Substitutions in a nanobody designed against a DUF2470 protein

The target was a DUF2470 domain-containing protein from Gemmatimonadota, possibly a single domain of it.

Target sequence: MTTETTSALAPADVLAATRDFFLGDDRMVDAWVDTESDTHIAFCTFRGNLSVAAFPDPAGPDGTRIRVTTLREEGIVPRLLAYLALAHARPSNVGP

Starting nanobody, numbered sequentially along its chain: EVQLVESGGGLVQAGGSLRLSCVASGIDIGSRILAWYRQPPGNERDWVATIAGDETVYADSVKGRFTVSRDNAKNTLYLQMNSLEPEDTATYYCWDDDDDIWGQGTLVTVSS

Predicted complex (target, then binder):
């Protein structure tokens, strides 16, 4: 499955929050980093894989384009995207 | 037992609109991460939209045309689909953030 969406988080913050989602103390699935760069992070899981790429999208409504690609981890996508959306809203002492 | 039941699918002309419903039982949808997926004929299941608390996220392919919402009093998730195109033809599923909970699906066919 490959899907694209947008985020108000900067590209680097998308990747950092993705890393925290998979490797943080409350991790919900066993995953480990396969590859990573300034624009993407890819994880292996027991069942398959999931990767996230984040790009500047200055003409878009949110400023960052996210591309998610997964083999057999389609159920993680809504959780990850909710985590990213809530991470933007939650850390702000002043709402967007 | 948690159950999700989709309805509202059917045949519609290109450019038309449909509203899908997903009635939940056994859970309170207000506290959940909920999503819509779709599976085009002969293809993989694709993510469409997610709602978590007050936040909504859409796949780029449906953004501006589809709207996810919920009615907590009716324990129902909705997908309003506008400006439908033949590419939107699929079985649509609702999903709850428990990995075991999917609906049975409702078929949407968009003809030109």
């Amino acid at each position: 499955m490959t899907t694209e969406t947008t985020s108000a988080l900067a590209p680097a913050d998308v990747l950092a929050a993705t890393r925290d989602f998979f490797l943080g103390d409350d991790r919900m699935v066993d995953a480990w980093v396969d590859t990573e760069s300034d624009t993407h992070i890819a994880f292996c899981t027991f069942r398959g894989n999931l990767s996230v790429a984040a790009f500047p999208d200055p003409a878009g409504p949110d400023g960052t384009r996210i591309r998610v690609t997964t083999l057999r981890e389609e159920g993680i996508v809504p959780r990850l995207l909710a985590y990213l959306a809530l991470a933007h809203a939650r850390p702000s002492n002043v709402g967007p | 037992e948690v159950q999700l039941v989709e309805s509202g699918g059917g045949l519609v002309q290109a450019g038309g609109s449909l509203r899908l419903s997903c009635v939940a039982s056994g859970i309170d949808i207000g506290s959940r991460i909920l999503a819509w997926y779709r599976q085009p004929p002969g293809n993989e299941r694709d993510w469409v939209a997610t709602i978590a608390g007050d936040e909504t996220v859409y796949a780029d392919s449906v953004k501006g045309r589809f709207t996810v919402s919920r009615d907590n009093a009716k324990n129902t998730l909705y997908l309003q689909m506008n400006s439908l195109e033949p590419e939107d033809t699929a079985t649509y599923y609702c999903w709850d953030d428990d990995d075991d909970i999917w609906g049975q699906g409702t078929l949407v066919t968009v003809s030109s």

All structures and outcomes here were computed predictions, and none came from an assay.

Variant 1. Serine went in place of the binder's Asp97, a CDR3 residue whose backbone hydrogen-bonded to target Arg79. The variant was predicted to grip the target far worse than the starting design, and no reliable binding pose emerged. Serine can make the same backbone bond, so the loss may have come from removing a negative charge near the arginine or from altering the loop's shape.

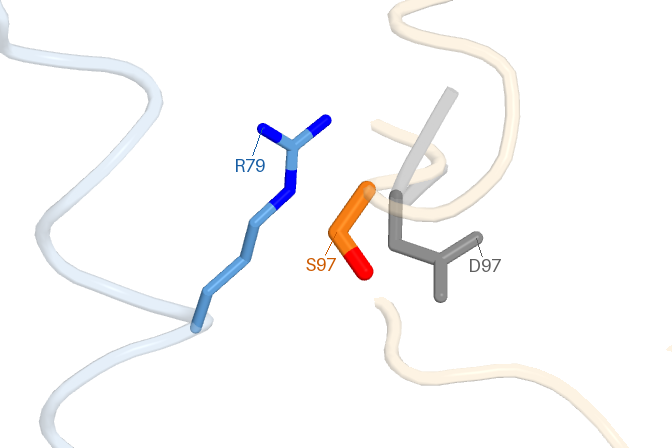
Serine (orange) in place of Asp97 (gray), overlaid on the earlier pose beside target Arg79 (blue). Only one of the repeated predictions is pictured each time, with dashes for its possible hydrogen bonds; the description keeps to bonds found in a majority of the models.

Variant 2. Arginine went in place of Thr50, in CDR2, which rested against Pro78 in a target helix. Binding was judged far worse than for the starting design, and the prediction gave no dependable pose. A long, charged side chain probably could not be accommodated where a compact one had met the proline ring.

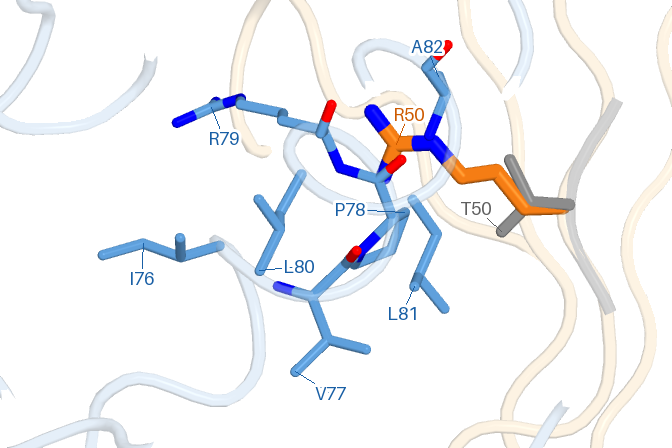
Arginine in place of Thr50, overlaid on the earlier pose with target residues Ile76 through Ala82.

Variant 3. The binder received valine in place of Ala35, in CDR1, and serine in place of Thr50. Both original residues touched target Pro78. This variant was predicted to be a much weaker binder, and its placement on the target was uncertain. Adding bulk at one position while removing a methyl group at the other may have spoiled a close fit around the proline, though the two effects could not be separated.

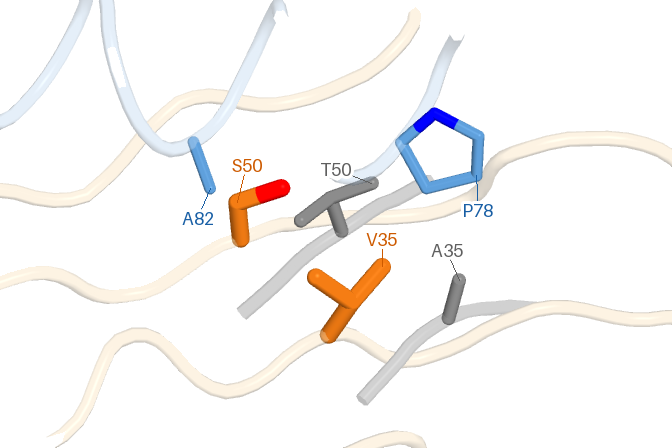
Valine in place of Ala35 and serine in place of Thr50, with target Pro78 and Ala82.

Variant 4. Threonine went in place of Glu55, a CDR2 residue lying against target Ala85, and tyrosine in place of Asp97, the partner of target Arg79. In the prediction, the binder fell far short of the starting design and found no convincing pose. Losing Asp97 had been enough to do this in variant 1, so the role of Thr55 remained unknown.

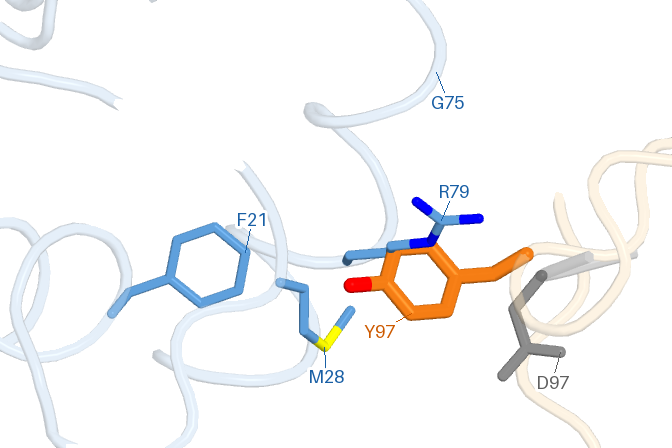
Tyrosine in place of Asp97, overlaid on the earlier pose with target Phe21, Met28, Gly75 and Arg79.

Variant 5. Tyrosine went in place of Thr50 and tryptophan in place of Asp97, residues that contacted target Pro78 and Arg79, respectively. The variant was predicted to engage the target far less strongly than the starting design, with no trustworthy pose. Either substitution could have been responsible. Since serine, arginine and tyrosine at position 50 had all appeared in poor variants, that site plausibly needed a particular size and shape.

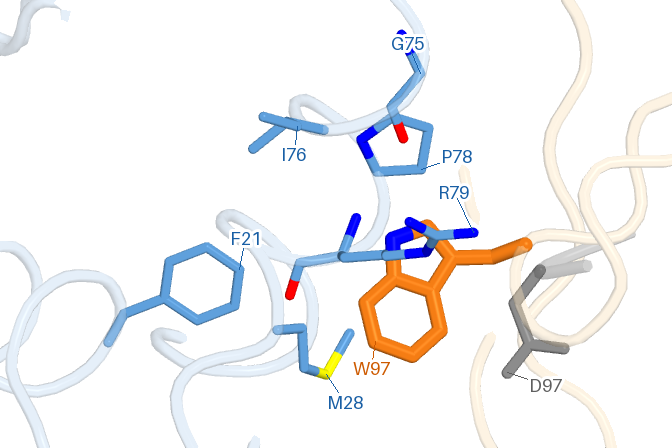
Tryptophan in place of Asp97, overlaid on the earlier pose with nearby target residues including Phe21, Met28, Pro78 and Arg79.

Variant 6. Glutamate went in place of Asp100, a CDR3 residue with no consistent target contact. With it, the target was predicted to be engaged about as well as by the starting design, which was retained. The longer side chain reached target Arg79 and formed a salt bridge, while the binder's Trp95 lost contact with that arginine. The gain and loss may have cancelled, or the ion pair may have been worth little in competition with water.

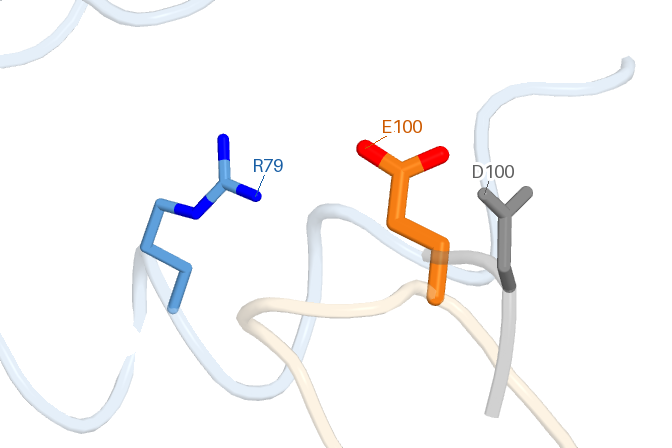
Glutamate in place of Asp100, with target Arg79.

Variant 7. Glycine went in place of Leu34, in CDR1, together with glutamate in place of Asp100. Neither original residue had a lasting contact with the target. This binder was predicted to grip the target better, and it became the best design so far, carrying both substitutions forward. Gly34 made no regular contact, and Glu100 only grazed Arg47 in a target loop, so their contacts did not explain the gain. Glu100 alone had been neutral, which pointed to Gly34 or to the combination. Glycine might have let its neighbours Ile33 and Ala35 settle differently against the helix.

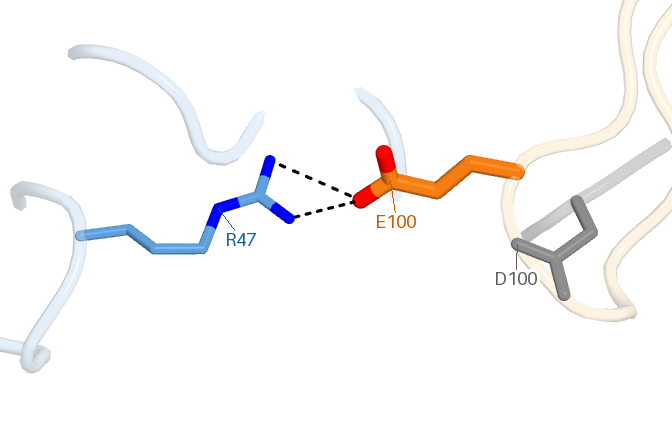
Glutamate in place of Asp100, with target Arg47.

Variant 8. The binder received valine in place of Ile33, in CDR1, and tyrosine in place of Trp95, in CDR3. Ile33 had touched target Pro78, Arg79 and Ala82, and Trp95 had covered Gly75, Pro78 and Arg79. Predicted binding was judged far worse than for the best design so far. Val33 no longer reached Arg79, and Tyr95 kept only Gly75. Shrinking both side chains probably removed too much nonpolar cover from the helix, and a new salt bridge from the binder's Asp98 to Arg79 did not make up for it.

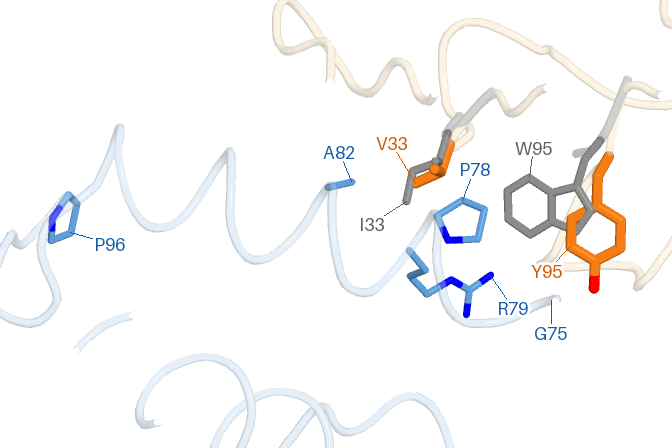
Valine in place of Ile33 and tyrosine in place of Trp95, with target Gly75, Pro78, Arg79, Ala82 and Pro96.

Variant 9. Tyrosine went in place of Glu55, which now lay against target Ala85 and Leu86. The variant was predicted to bind much like the best design so far and was not kept. Tyr55 touched Ala85 but not Leu86. Elsewhere, the binder's Glu44 gained a hydrogen bond to the backbone of target Met1, while Val57 parted from target Thr5 and Trp95 from target Arg79. Position 55 apparently did not depend on its charge and gained nothing overall from a ring.

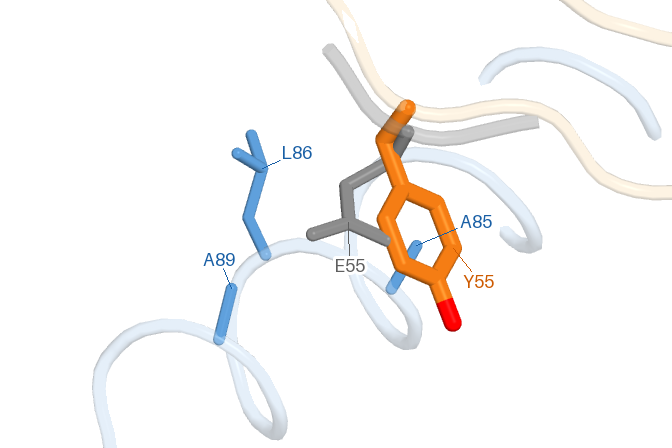
Tyrosine in place of Glu55, with target Ala85, Leu86 and Ala89.

Variant 10. Glutamate went in place of Asp98, a CDR3 residue without a stable target contact. The binder was predicted to perform like the best design so far, which stayed unchanged. Glu98 found no partner either, although the hydrogen bond from the binder's Glu44 to target Met1 appeared again. Lengthening an acid that stayed clear of the target presumably changed little.

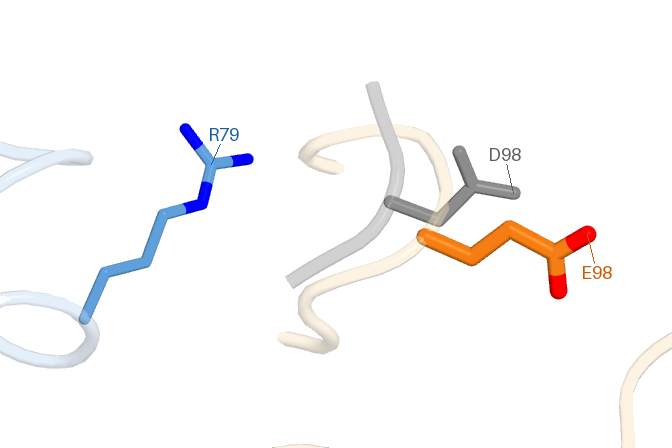
Glutamate in place of Asp98, with target Arg79.

Variant 11. Proline went in place of Ile33, which met target Pro78, Arg79 and Ala82, and isoleucine in place of Val57, a CDR2 residue touching target Thr5 and Leu81. The variant was predicted to engage the target less strongly than the best design so far. Ile57 added a contact with Ala85, but Pro33 retained only Ala82, and the binder's Glu55 lost Leu86. As in variant 8, a shorter residue at position 33 covered less of the helix. That was a plausible cause, though neither substitution was tested alone.

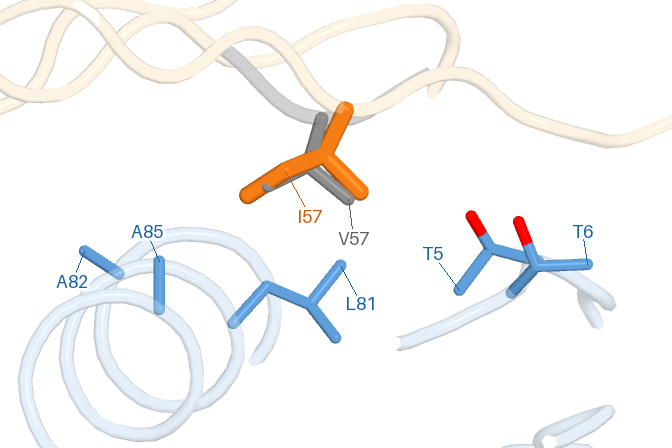
Isoleucine in place of Val57, with target Thr5, Thr6, Leu81, Ala82 and Ala85.

Variant 12. Isoleucine went in place of Glu100, which just brushed target Arg47. With it, the target was predicted to be engaged as well as by the best design so far, and Glu100 was retained. Ile100 made no persistent contact. The lack of a penalty suggested that the charge here mattered little, strengthening the case for Gly34 in variant 7.

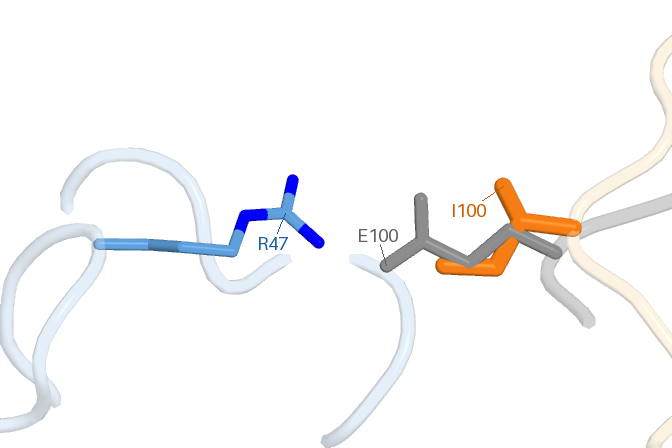
Isoleucine in place of Glu100, with target Arg47.

Variant 13. Valine went in place of Ala52, a CDR2 residue that scarcely reached target Ala82 and Leu86. This binder was predicted to grip the target better and became the best design so far. Val52 sat firmly against both residues, its added methyl groups probably filling a small nonpolar gap beside the helix. The binder's Glu55 lost Leu86, and Glu44 gained the hydrogen bond to target Met1. That bond had also appeared in neutral variants, so the closer packing was the likelier explanation.

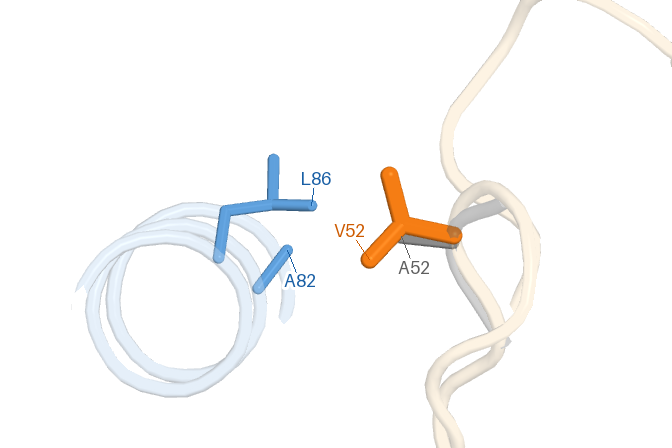
Valine in place of Ala52, with target Ala82 and Leu86.

Variant 14. Alanine went in place of Gly30 and asparagine in place of Arg32, both CDR1 residues with no sustained target contact. Binding was judged worse in the prediction than for the best design so far. Neither new residue engaged the target, yet the pose shifted. The binder's Ile33 left target Pro78 and Ala82. Framework Tyr37 lost its hydrogen bond to the backbone of target Glu74 and met Met1 and Thr3, while Glu44 met target Glu4. The substitutions may have acted indirectly by reshaping CDR1.

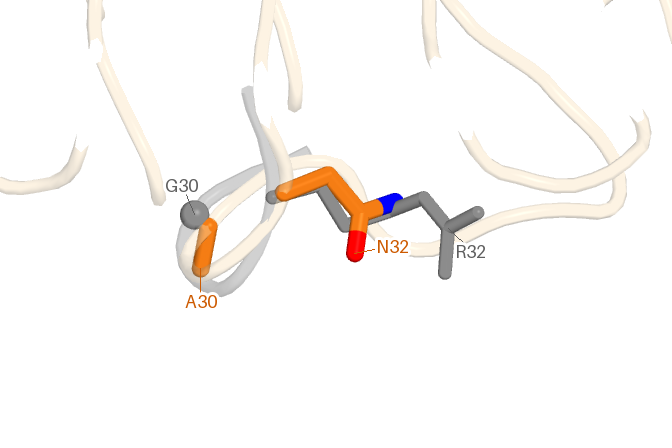
Alanine in place of Gly30 and asparagine in place of Arg32, with the old binder overlaid on the new pose and no target residue near enough to draw.

Variant 15. Leucine went in place of Gly53, a CDR2 residue that made no regular target contact. The variant was predicted to be no different in binding from the best design so far and was not adopted. Leu53 only skimmed target Leu86. Unlike Val52 next door, it probably buried too little surface to help.

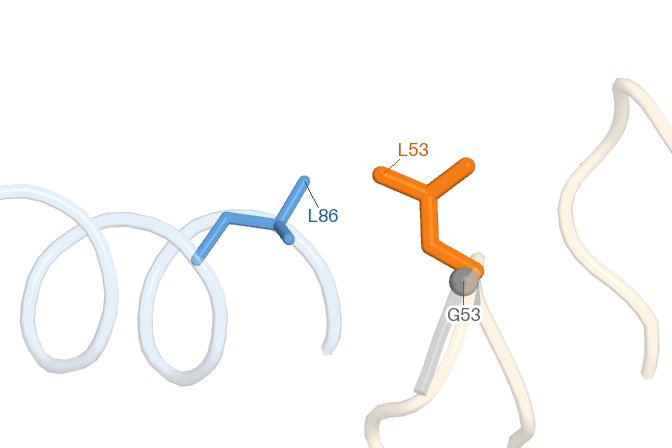
Leucine in place of Gly53, with target Leu86.

Variant 16. Leucine went in place of Ala35, which touched target Pro78, and threonine in place of Tyr58, a CDR2 residue whose backbone hydrogen-bonded to target Thr5. The binder was predicted to underperform the best design so far by a wide margin, and no credible pose was found. Threonine could in principle keep the backbone bond, so crowding of Pro78 by leucine seemed the likelier cause. This agreed with variant 3, although position 35 was never changed alone.

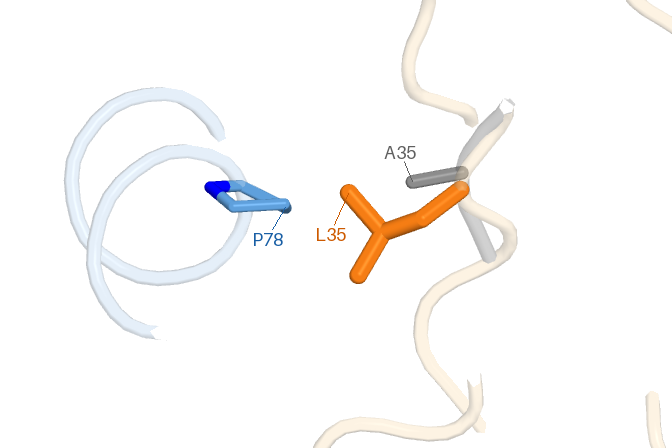
Leucine in place of Ala35, overlaid on the earlier pose with target Pro78.

Variant 17. Asparagine went in place of Arg32, which had no consistent target contact, and serine in place of Asp97, which now held target Arg79 through both a backbone hydrogen bond and a salt bridge. The variant was predicted to engage the target less strongly than the best design so far. Ser97 lost both interactions, and Asn32 made none. The pose moved much as in variant 14: the binder's Ile33 left target Pro78 and Ala82, Tyr37 traded its Glu74 bond for contacts with Met1 and Thr3, and Glu44 met target Thr2. The shared Asn32 may have driven the shift, with the missing acid a likely further cost.

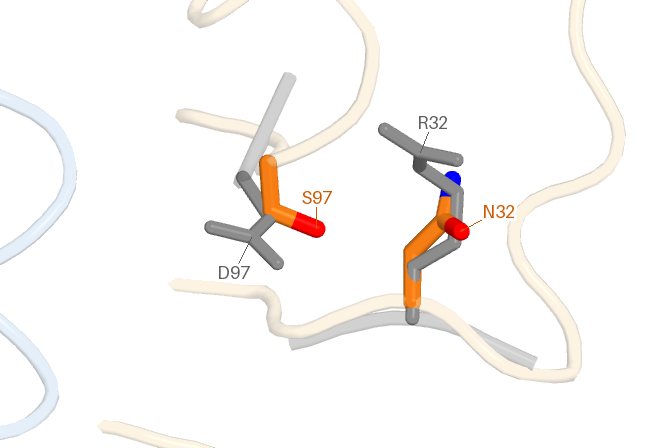
Serine in place of Asp97 and asparagine in place of Arg32, with the old binder overlaid on the new pose and no target residue near enough to draw.

The best design overall was variant 13, with glycine in place of Leu34, valine in place of Ala52 and glutamate in place of Asp100. It was predicted to bind better than the starting nanobody, with a confidently modelled interface.

Final sequence: EVQLVESGGGLVQAGGSLRLSCVASGIDIGSRIGAWYRQPPGNERDWVATIVGDETVYADSVKGRFTVSRDNAKNTLYLQMNSLEPEDTATYYCWDDDDEIWGQGTLVTVSS

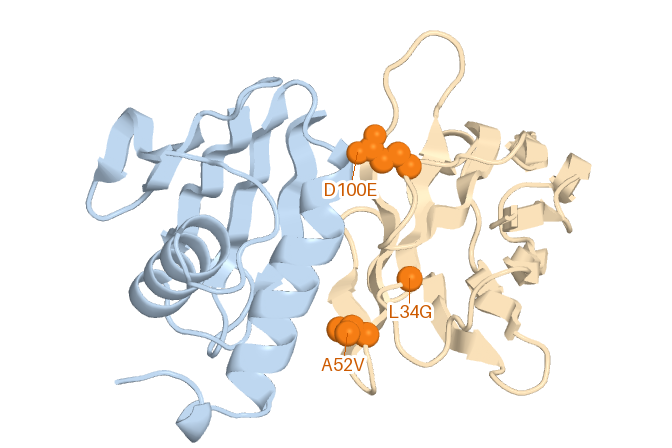
The final complex, with the target in pale blue, the binder in pale orange and the side chains that differ from the start as orange spheres.

The predictions favored a close, largely nonpolar fit along the target helix around Pro78. The binder's large Ile33 and Trp95 covered Pro78 and Arg79, while small Ala35 and compact Thr50 fitted against the proline. Tyr37 also touched it and hydrogen-bonded to the backbone of target Glu74. Farther along, target Ala82 and Leu86 suited a modest branched side chain, Val52. Target Arg79 appeared to want an acid at binder position 97, whereas salt bridges from positions 98 and 100 brought no evident benefit. Gly34 was favored without touching the target.

The target's N-terminal strand provided the other part of the modelled interface. The binder's Trp47 spanned it and the helix, Val57 touched Thr5, and Glu44, Tyr58, Asp60 and Lys63 hydrogen-bonded to Met1, Thr5, Glu4 and Thr6, respectively. Asp60 also paired with target Arg65. Most of these binder residues were never varied, so their preferred chemistry remained untested.

Binder positions 53, 55, 98 and 100 each tolerated a change made alone. The predictions argued against removing Asp97 or putting arginine at position 50. On the less direct evidence of paired substitutions, they also disfavored other replacements of Thr50, enlarging Ala35, shrinking Ile33 or Trp95, and exchanging Arg32 for asparagine.